Mutations in a minibinder against a Flavobacteriaceae fibronectin type-III domain-containing protein

Target sequence: MKKISLLIIIVFCFNCSSNEDNEPKIGLPTLKTNSITNILSTSAESGGNISDNGGTEIISKGICWNKNTNPTINDDINIYSGENEEYKMEISNIESNTKYYVRAFATNSIGTSYGNELNFKTLKPITNEVILFKFTPDTGNNTSRLEYKIKFNNTNSINVNGFFKITLNIDGLINSHIANSNSQCYEIDADSSCILTFDEQSPLYLGKVNSIELVSVNYYLNN

Starting binder, 64 residues: MTKRELRSRIKSLVNNVIENLGDEELAIEMYEEFMGIDDEEEKEAALDRFEAIFIRKLRERDRQ

Structure prediction before any mutation:
Amino acid sequence: MKKISLLIIIVFCFNCSSNEDNEPKIGLPTLKTNSITNILSTSAESGGNISDNGGTEIISKGICWNKNTNPTINDDINIYSGENEEYKMEISNIESNTKYYVRAFATNSIGTSYGNELNFKTLKPITNEVILFKFTPDTGNNTSRLEYKIKFNNTNSINVNGFFKITLNIDGLINSHIANSNSQCYEIDADSSCILTFDEQSPLYLGKVNSIELVSVNYYLNN
Amino acid sequence: MTKRELRSRIKSLVNNVIENLGDEELAIEMYEEFMGIDDEEEKEAALDRFEAIFIRKLRERDRQ
Repeated sequence: MKKISLLIIIVFCFNCSSNEDNEPKIGLPTLKTNSITNILSTSAESGGNISDNGGTEIISKGICWNKNTNPTINDDINIYSGENEEYKMEISNIESNTKYYVRAFATNSIGTSYGNELNFKTLKPITNEVILFKFTPDTGNNTSRLEYKIKFNNTNSINVNGFFKITLNIDGLINSHIANSNSQCYEIDADSSCILTFDEQSPLYLGKVNSIELVSVNYYLNN
Repeated sequence: MTKRELRSRIKSLVNNVIENLGDEELAIEMYEEFMGIDDEEEKEAALDRFEAIFIRKLRERDRQ
């Protein structure tokens, strides 16, 4: 029965020879699109994970997005300039309260392939209204007084975190105050508002200030 | 915007970079680049870019 064993081995060698003698096939890359994270009002994060370059060098990789399905490299893109197979990138300059579709992409000499399509919706921006802004240069008690009330509105259906920035013009000099995680209005509940209050006096002997004007109010989401 | 106003804005920004990020090197780089620009419109554009960098770094700090 040696002839049967030799025939089986020869048949196996034909299959092995067919596989081993062929050059590796060159094809499109294989990749996935990373989860959408850090969704703000005009930005988010995504990325890609290339599992197979397709047998040849990756020339270009990144992410693409659009308001319509099946975004391509002809839509909005961010190109990753690093060498990593797994990459994280910003989706920027997008509209608030708007749905977007995202795909990772990778290009080799054969062409461009895309990861799975994901989608997300940007947040609505936090709006504000100035309820009160008043500077008193001389209270009559050897002090000056600055008082303001600013209402921040969260019309999103989720709680948000962020920090305000108040920019003042103090006798022609620009001065900004930026909040942190311990400040008023760092957290604003879904469909709610927060009122930032400030009321402080300063002794005139520390330096006379003749004018304080409100230049701008900002709220930067940091979910 | 006047030269005085532009100088005030860059000083405020770099102070915020130091106070909130502790990044004196970035503050120096921003200030030096700003002072190297002669054109007022280009200085305004540089301030916009610098503020965007600052806000991005604040977000990164708070997410850690």

The site is a patch of target strands and neighbouring loops. Binder helix 1 lies along target L173, I174 and S176, while helix 3 meets target F163, K165, I178 and Y220 and reaches toward N38, L40 and N222. All structures and outcomes here are computed predictions, and none has been tested experimentally. Mutations are always in the binder, and the starting sequence serves as the first running best.

Design 1 is R9→I + I55→R. Binder R9 rests against target I174, and I55 against target Y220. Against the running best, the pair is predicted to leave a far poorer binder. The model finds no reliable placement for it. Arginine at 55 may suit the aromatic ring poorly and repel nearby target K165, although either mutation could be responsible.

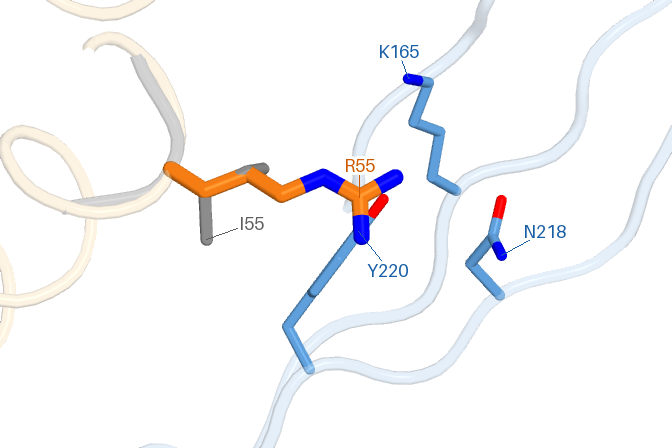
I55→R overlaid on the earlier pose near target K165, N218 and Y220, with the old side chain gray, the new one orange and target residues blue. Dashes in these pictures mark polar contacts in a single prediction; a bond that most other predictions lack is treated as absent in the text.

Design 2 is R4→M + E51→K. Binder R4 only grazes target D171 and G172, while E51 forms a salt bridge with target K165. The variant loses heavily to the running best on predicted affinity, and its binding mode is uncertain. The likelier cause is the charge reversal at 51, which would replace an attraction with two lysines facing each other.

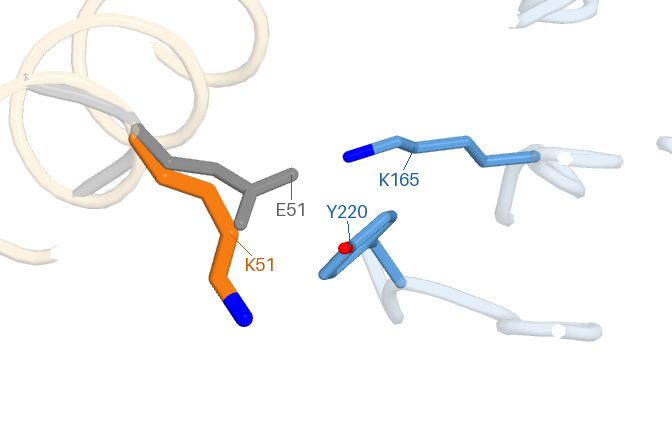
E51→K overlaid on the earlier pose beside target K165 and Y220.

Design 3 is R9→K + N16→F. Binder R9 lies on target I174, and N16 brushes target S176 and I178. The computed verdict is much weaker binding, with no dependable pose. Lysine keeps the charge at 9, so suspicion falls on phenylalanine, which may be too bulky so close to the target strand.

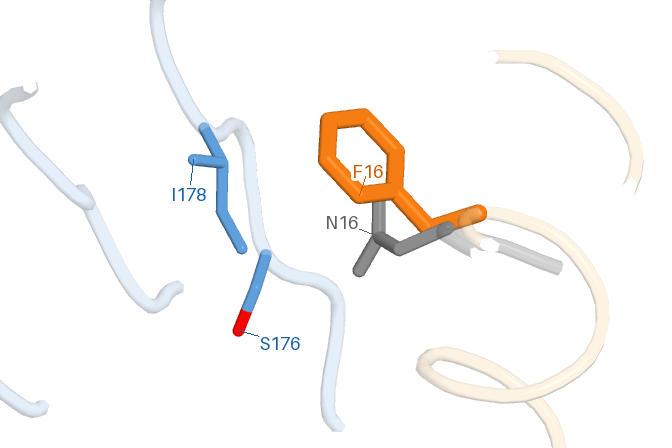
N16→F beside target S176 and I178.

Design 4 is L58→M. In helix 3, binder L58 sits against target F163 and I178. In terms of predicted binding, this is an improvement, and it becomes the running best. M58 keeps the contact with F163 but not with I178. Its flexible, unbranched side chain and polarizable sulfur may fit the aromatic ring better.

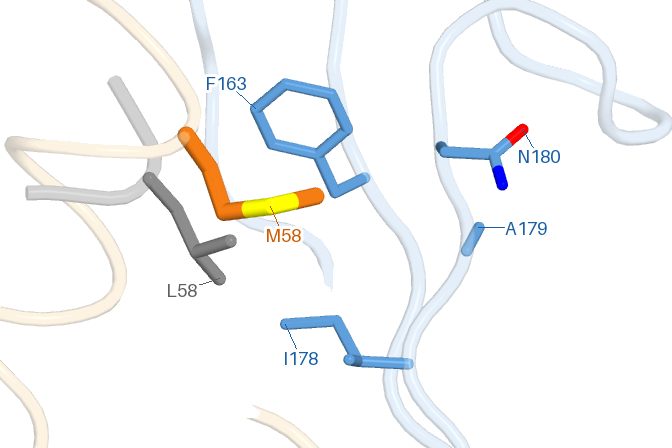
L58→M among target F163, I178, A179 and N180.

Design 5 is R4→D + S8→A. Binder R4 is at the fringe of target G172 and L173, while S8 touches target I174 and hydrogen-bonds to its backbone. Against the running best, these mutations are predicted to leave a much poorer binder. No convincing complex emerges. Alanine lacks the hydroxyl that ties helix 1 to the strand, a plausible cause, but the new negative charge at 4 may also contribute.

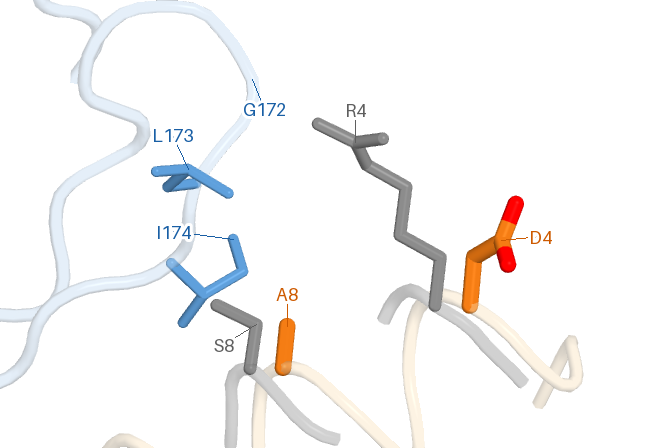
R4→D + S8→A beside target G172, L173 and I174.

Design 6 is L47→V + R56→K. Neither of these helix 3 residues has a consistent contact with the target. The variant wins on predicted affinity, and both mutations are carried forward. The new side chains also stay off the target, but binder R4 now hydrogen-bonds to the backbone of target D171 and G172 and leans on L173. The effect appears indirect, and the contacts do not show how it arises.

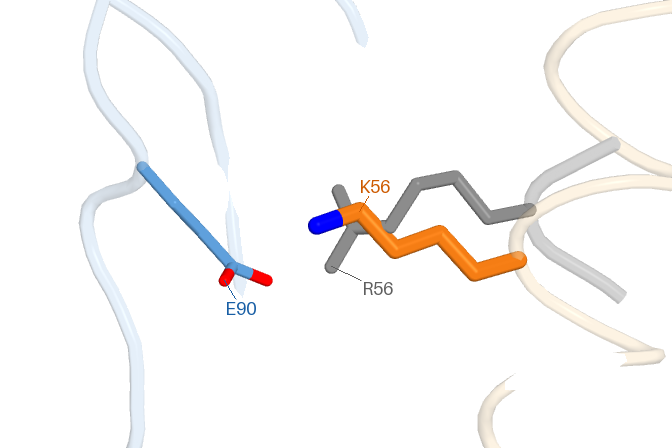
R56→K shown with target E90.

Design 7 is I55→E + M58→L. Binder I55 contacts target Y220, and M58 contacts target F163. The modelled verdict is sharply worsened binding, without a trustworthy pose. Reverting to leucine may cost something, but the starting binder docks with that residue, which points toward glutamate at 55. Together with design 1, this suggests that the surface of Y220 prefers a nonpolar partner to either charge.

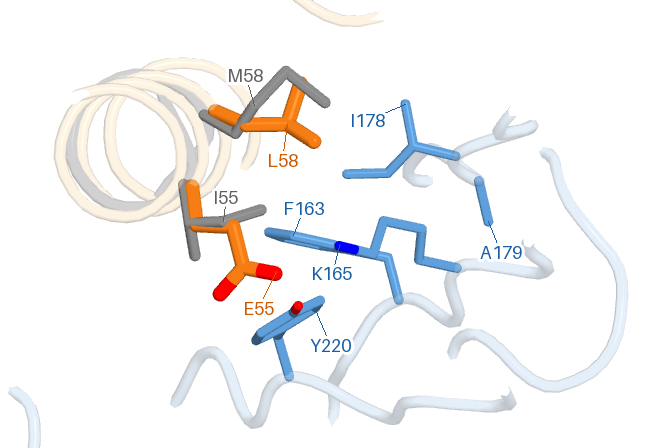
I55→E + M58→L overlaid on the earlier pose near target F163, K165, I178 and Y220.

Design 8 is E5→Q + R9→E. Binder E5 hydrogen-bonds to target N169, and both E5 and R9 lie against target I174. In terms of expected binding, the pair is a step forward and becomes the running best. Both new residues still touch I174, and Q5 bonds to the backbone of target G172 as R4 gives up its backbone bonds. Farther along helix 1, binder N16 and N20 gain hydrogen bonds to the backbone of target I178, and N20 also bonds to target N180. The helix seems to settle more fully along the strand, though neither mutation can be credited alone.

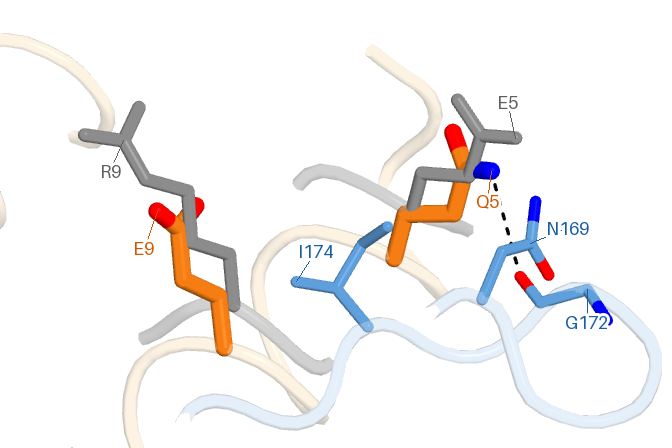
E5→Q + R9→E near target N169, G172 and I174.

Design 9 is A46→V + F54→M. Binder A46 makes no lasting target contact, while F54 rests on target I178. Against the running best, the pair is predicted to give a better binder, and both mutations are kept. M54 stays on I178, V46 remains off the target, and binder M1 now reaches target I174. Methionine may mould around the branched isoleucine more easily than a rigid ring does, but an indirect effect of valine is also possible.

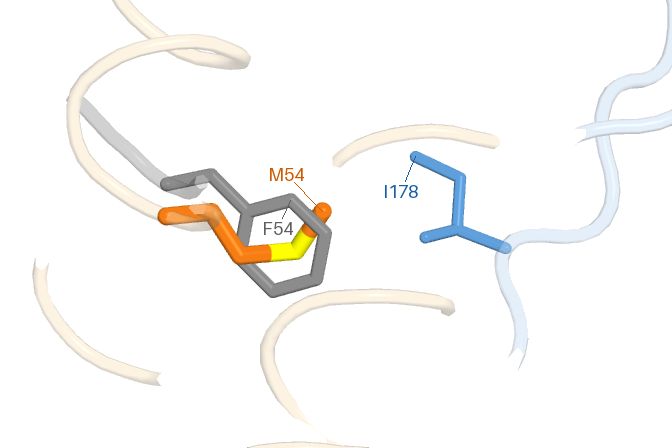
F54→M beside target I178.

Design 10 is N20→L + I37→L. Binder N20 hydrogen-bonds to target N180 and the backbone of I178, whereas I37 is a loop residue with no regular target contact. The variant loses to the running best on predicted affinity. L20 touches I178 but cannot make those bonds, and binder N16 loses its own bond to that backbone. Binder M58 and D62 pick up packing contacts, which apparently do not compensate.

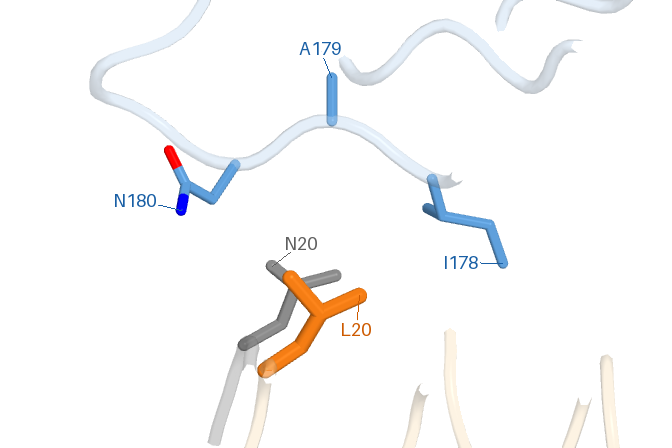
N20→L near target I178, A179 and N180.

Design 11 is V14→L + N20→L. Both lie in helix 1, where V14 has no stable target contact and N20 bonds to target I178 and N180. The computed verdict is worsened binding. L14 stays off the target, L20 merely rests on I178, and the bond from N16 to I178 again disappears. The shared mutation at 20 is the probable cause.

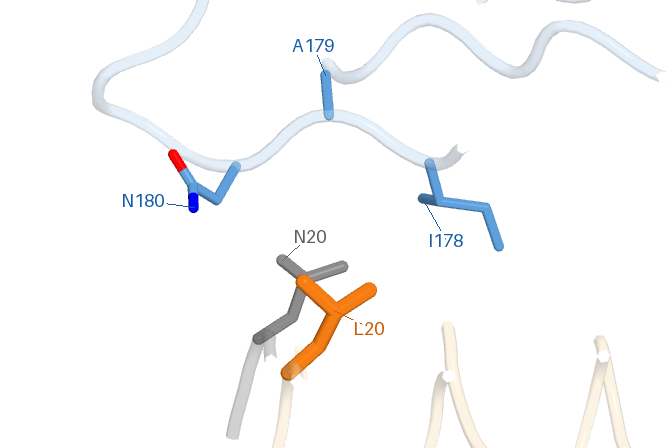
N20→L beside target I178, A179 and N180.

Design 12 is M1→T + M58→V. Binder M1 touches target I174, and M58 lies against target F163 and N180. In terms of predicted binding, this is a large step backward, and the model cannot place the binder with confidence. Valine may be too short to reach F163, as both leucine and methionine do, and its β-branch is less suited to a helix. The part played by T1 is unresolved.

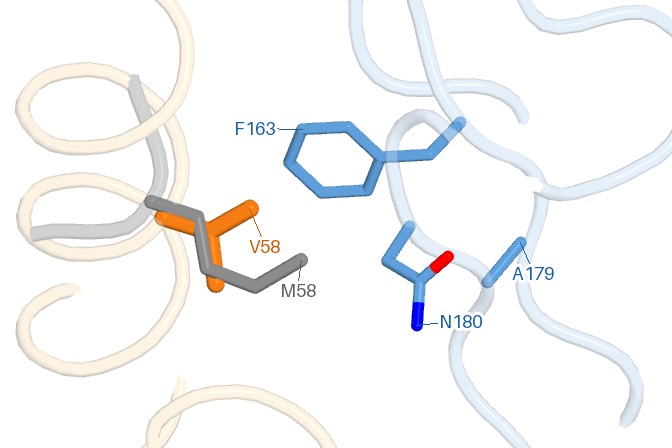
M58→V near target F163, A179 and N180.

Design 13 is E51→F + R63→Q. Binder E51 packs among target K165, I178 and Y220, with a salt bridge to the lysine and a hydrogen bond to the tyrosine. Binder R63 hydrogen-bonds to target N38. Against the running best, the pair is predicted to leave a far poorer binder. F51 still touches K165 and I178 but loses both polar links, and Q63 only skims target N38, N222 and N223. Either loss could matter.

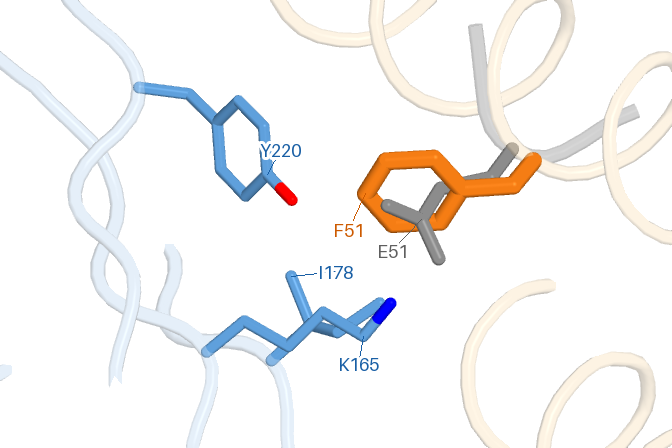
E51→F among target K165, I178 and Y220.

Design 14 is R4→K. Near the start of helix 1, binder R4 leans on target L173. The variant roughly ties on predicted affinity, so the running best stands. K4 makes the same contact, suggesting that the guanidinium group adds little at this stage.

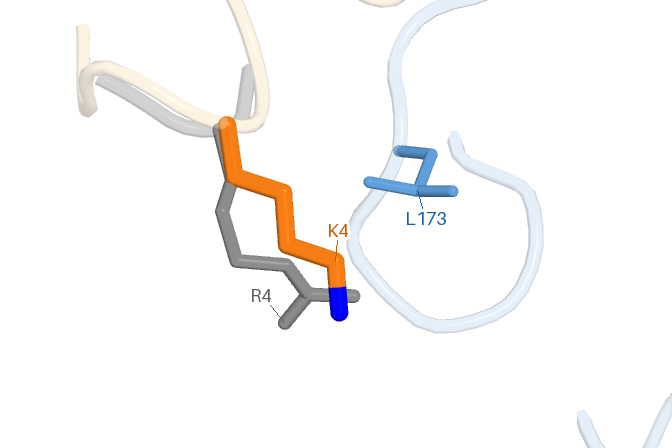
R4→K beside target L173.

Design 15 is N20→L alone. The amide of binder N20 links helix 1 to target N180 and the backbone of I178. The modelled verdict is weaker binding. As in designs 10 and 11, leucine trades these bonds for packing on I178, and N16 loses its bond to that residue. This mutation is therefore enough to produce the decline, probably because the exposed backbone needs a polar partner.

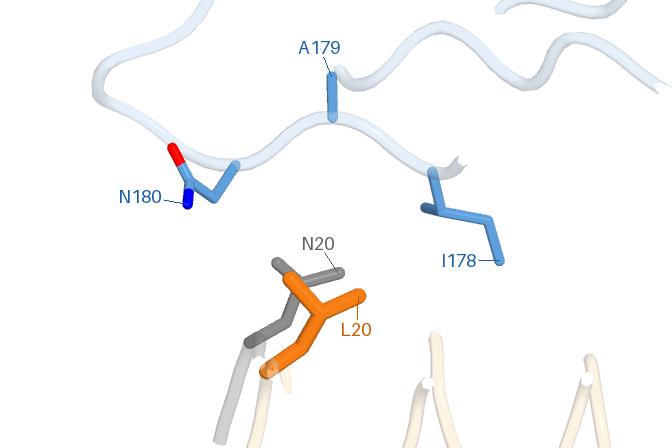
N20→L with target I178, A179 and N180.

Design 16 is R4→L + E19→H. Binder R4 contacts target L173, and E19 just brushes target H177. In terms of expected binding, the pair is neither a clear gain nor a clear loss, and it is not kept. L4 makes only glancing contact with L173, as does H19 with target N180. Both positions appear peripheral.

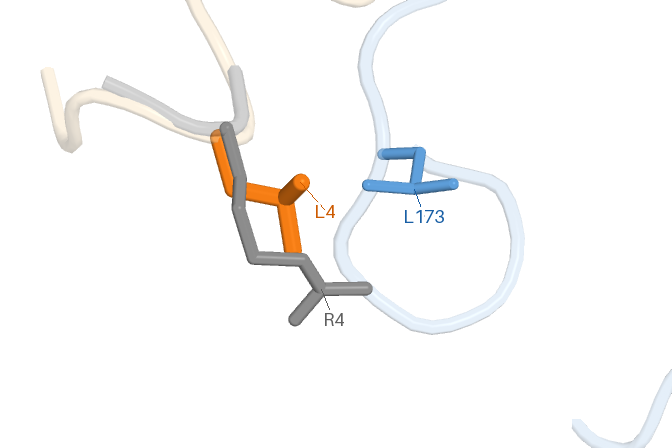
R4→L beside target L173.

Design 17 is Q5→F + E51→Y. Binder Q5 rests on target I174 and bonds to the backbone of G172, while E51 pairs with target K165 and Y220. Against the running best, these mutations are predicted to leave a much poorer binder. F5 lies on target N169 and I174 without the backbone bond, and Y51 touches K165 and I178 without the salt bridge or the bond to Y220. As in design 13, aromatic packing seems a poor substitute for the carboxylate, though F5 may share the blame.

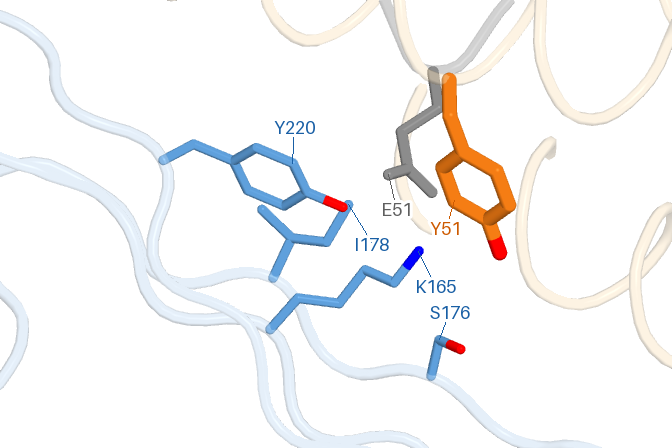
E51→Y among target K165, S176, I178 and Y220.

The best overall is design 9, which carries E5→Q + R9→E + A46→V + L47→V + F54→M + R56→K + L58→M. It has a confidently modelled interface and is predicted to bind far better than the starting binder.

Final binder: MTKRQLRSEIKSLVNNVIENLGDEELAIEMYEEFMGIDDEEEKEAVVDRFEAIMIKKMRERDRQ

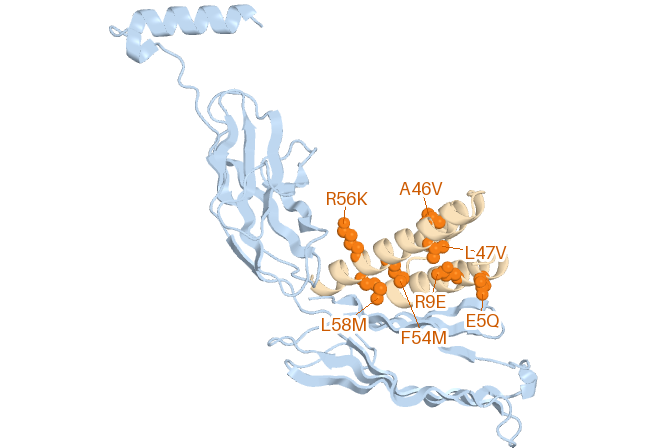
The whole final complex, with the target pale blue, the binder pale orange and side chains that differ from the start as orange spheres.

The predictions favor a helix 1 that offers polar side chains to the target backbone from G172 to I178, through binder Q5, S8, S12, N16 and N20. The evidence is firmest for N20, where leucine alone lowers predicted binding. Binder positions 4 and 19 appear more tolerant.

On helix 3, the predictions favor nonpolar side chains over the target's hydrophobic residues: M54 on I178, I55 on Y220 and M58 on F163, with only the benefit of M58 shown in isolation. They also favor glutamate at 51, paired with target K165 and Y220. Binder R59 and R63 extend the interface to target L40, L221, N222 and N38, although their individual worth is untested.

The changes to avoid are lysine or an aromatic residue at 51, a charge at 55, a short branched residue at 58, a bulky ring at 16, and loss of the hydrogen-bonding groups at 5, 8 and 20. Except at 20, these cautions rest on paired mutations and remain inferences.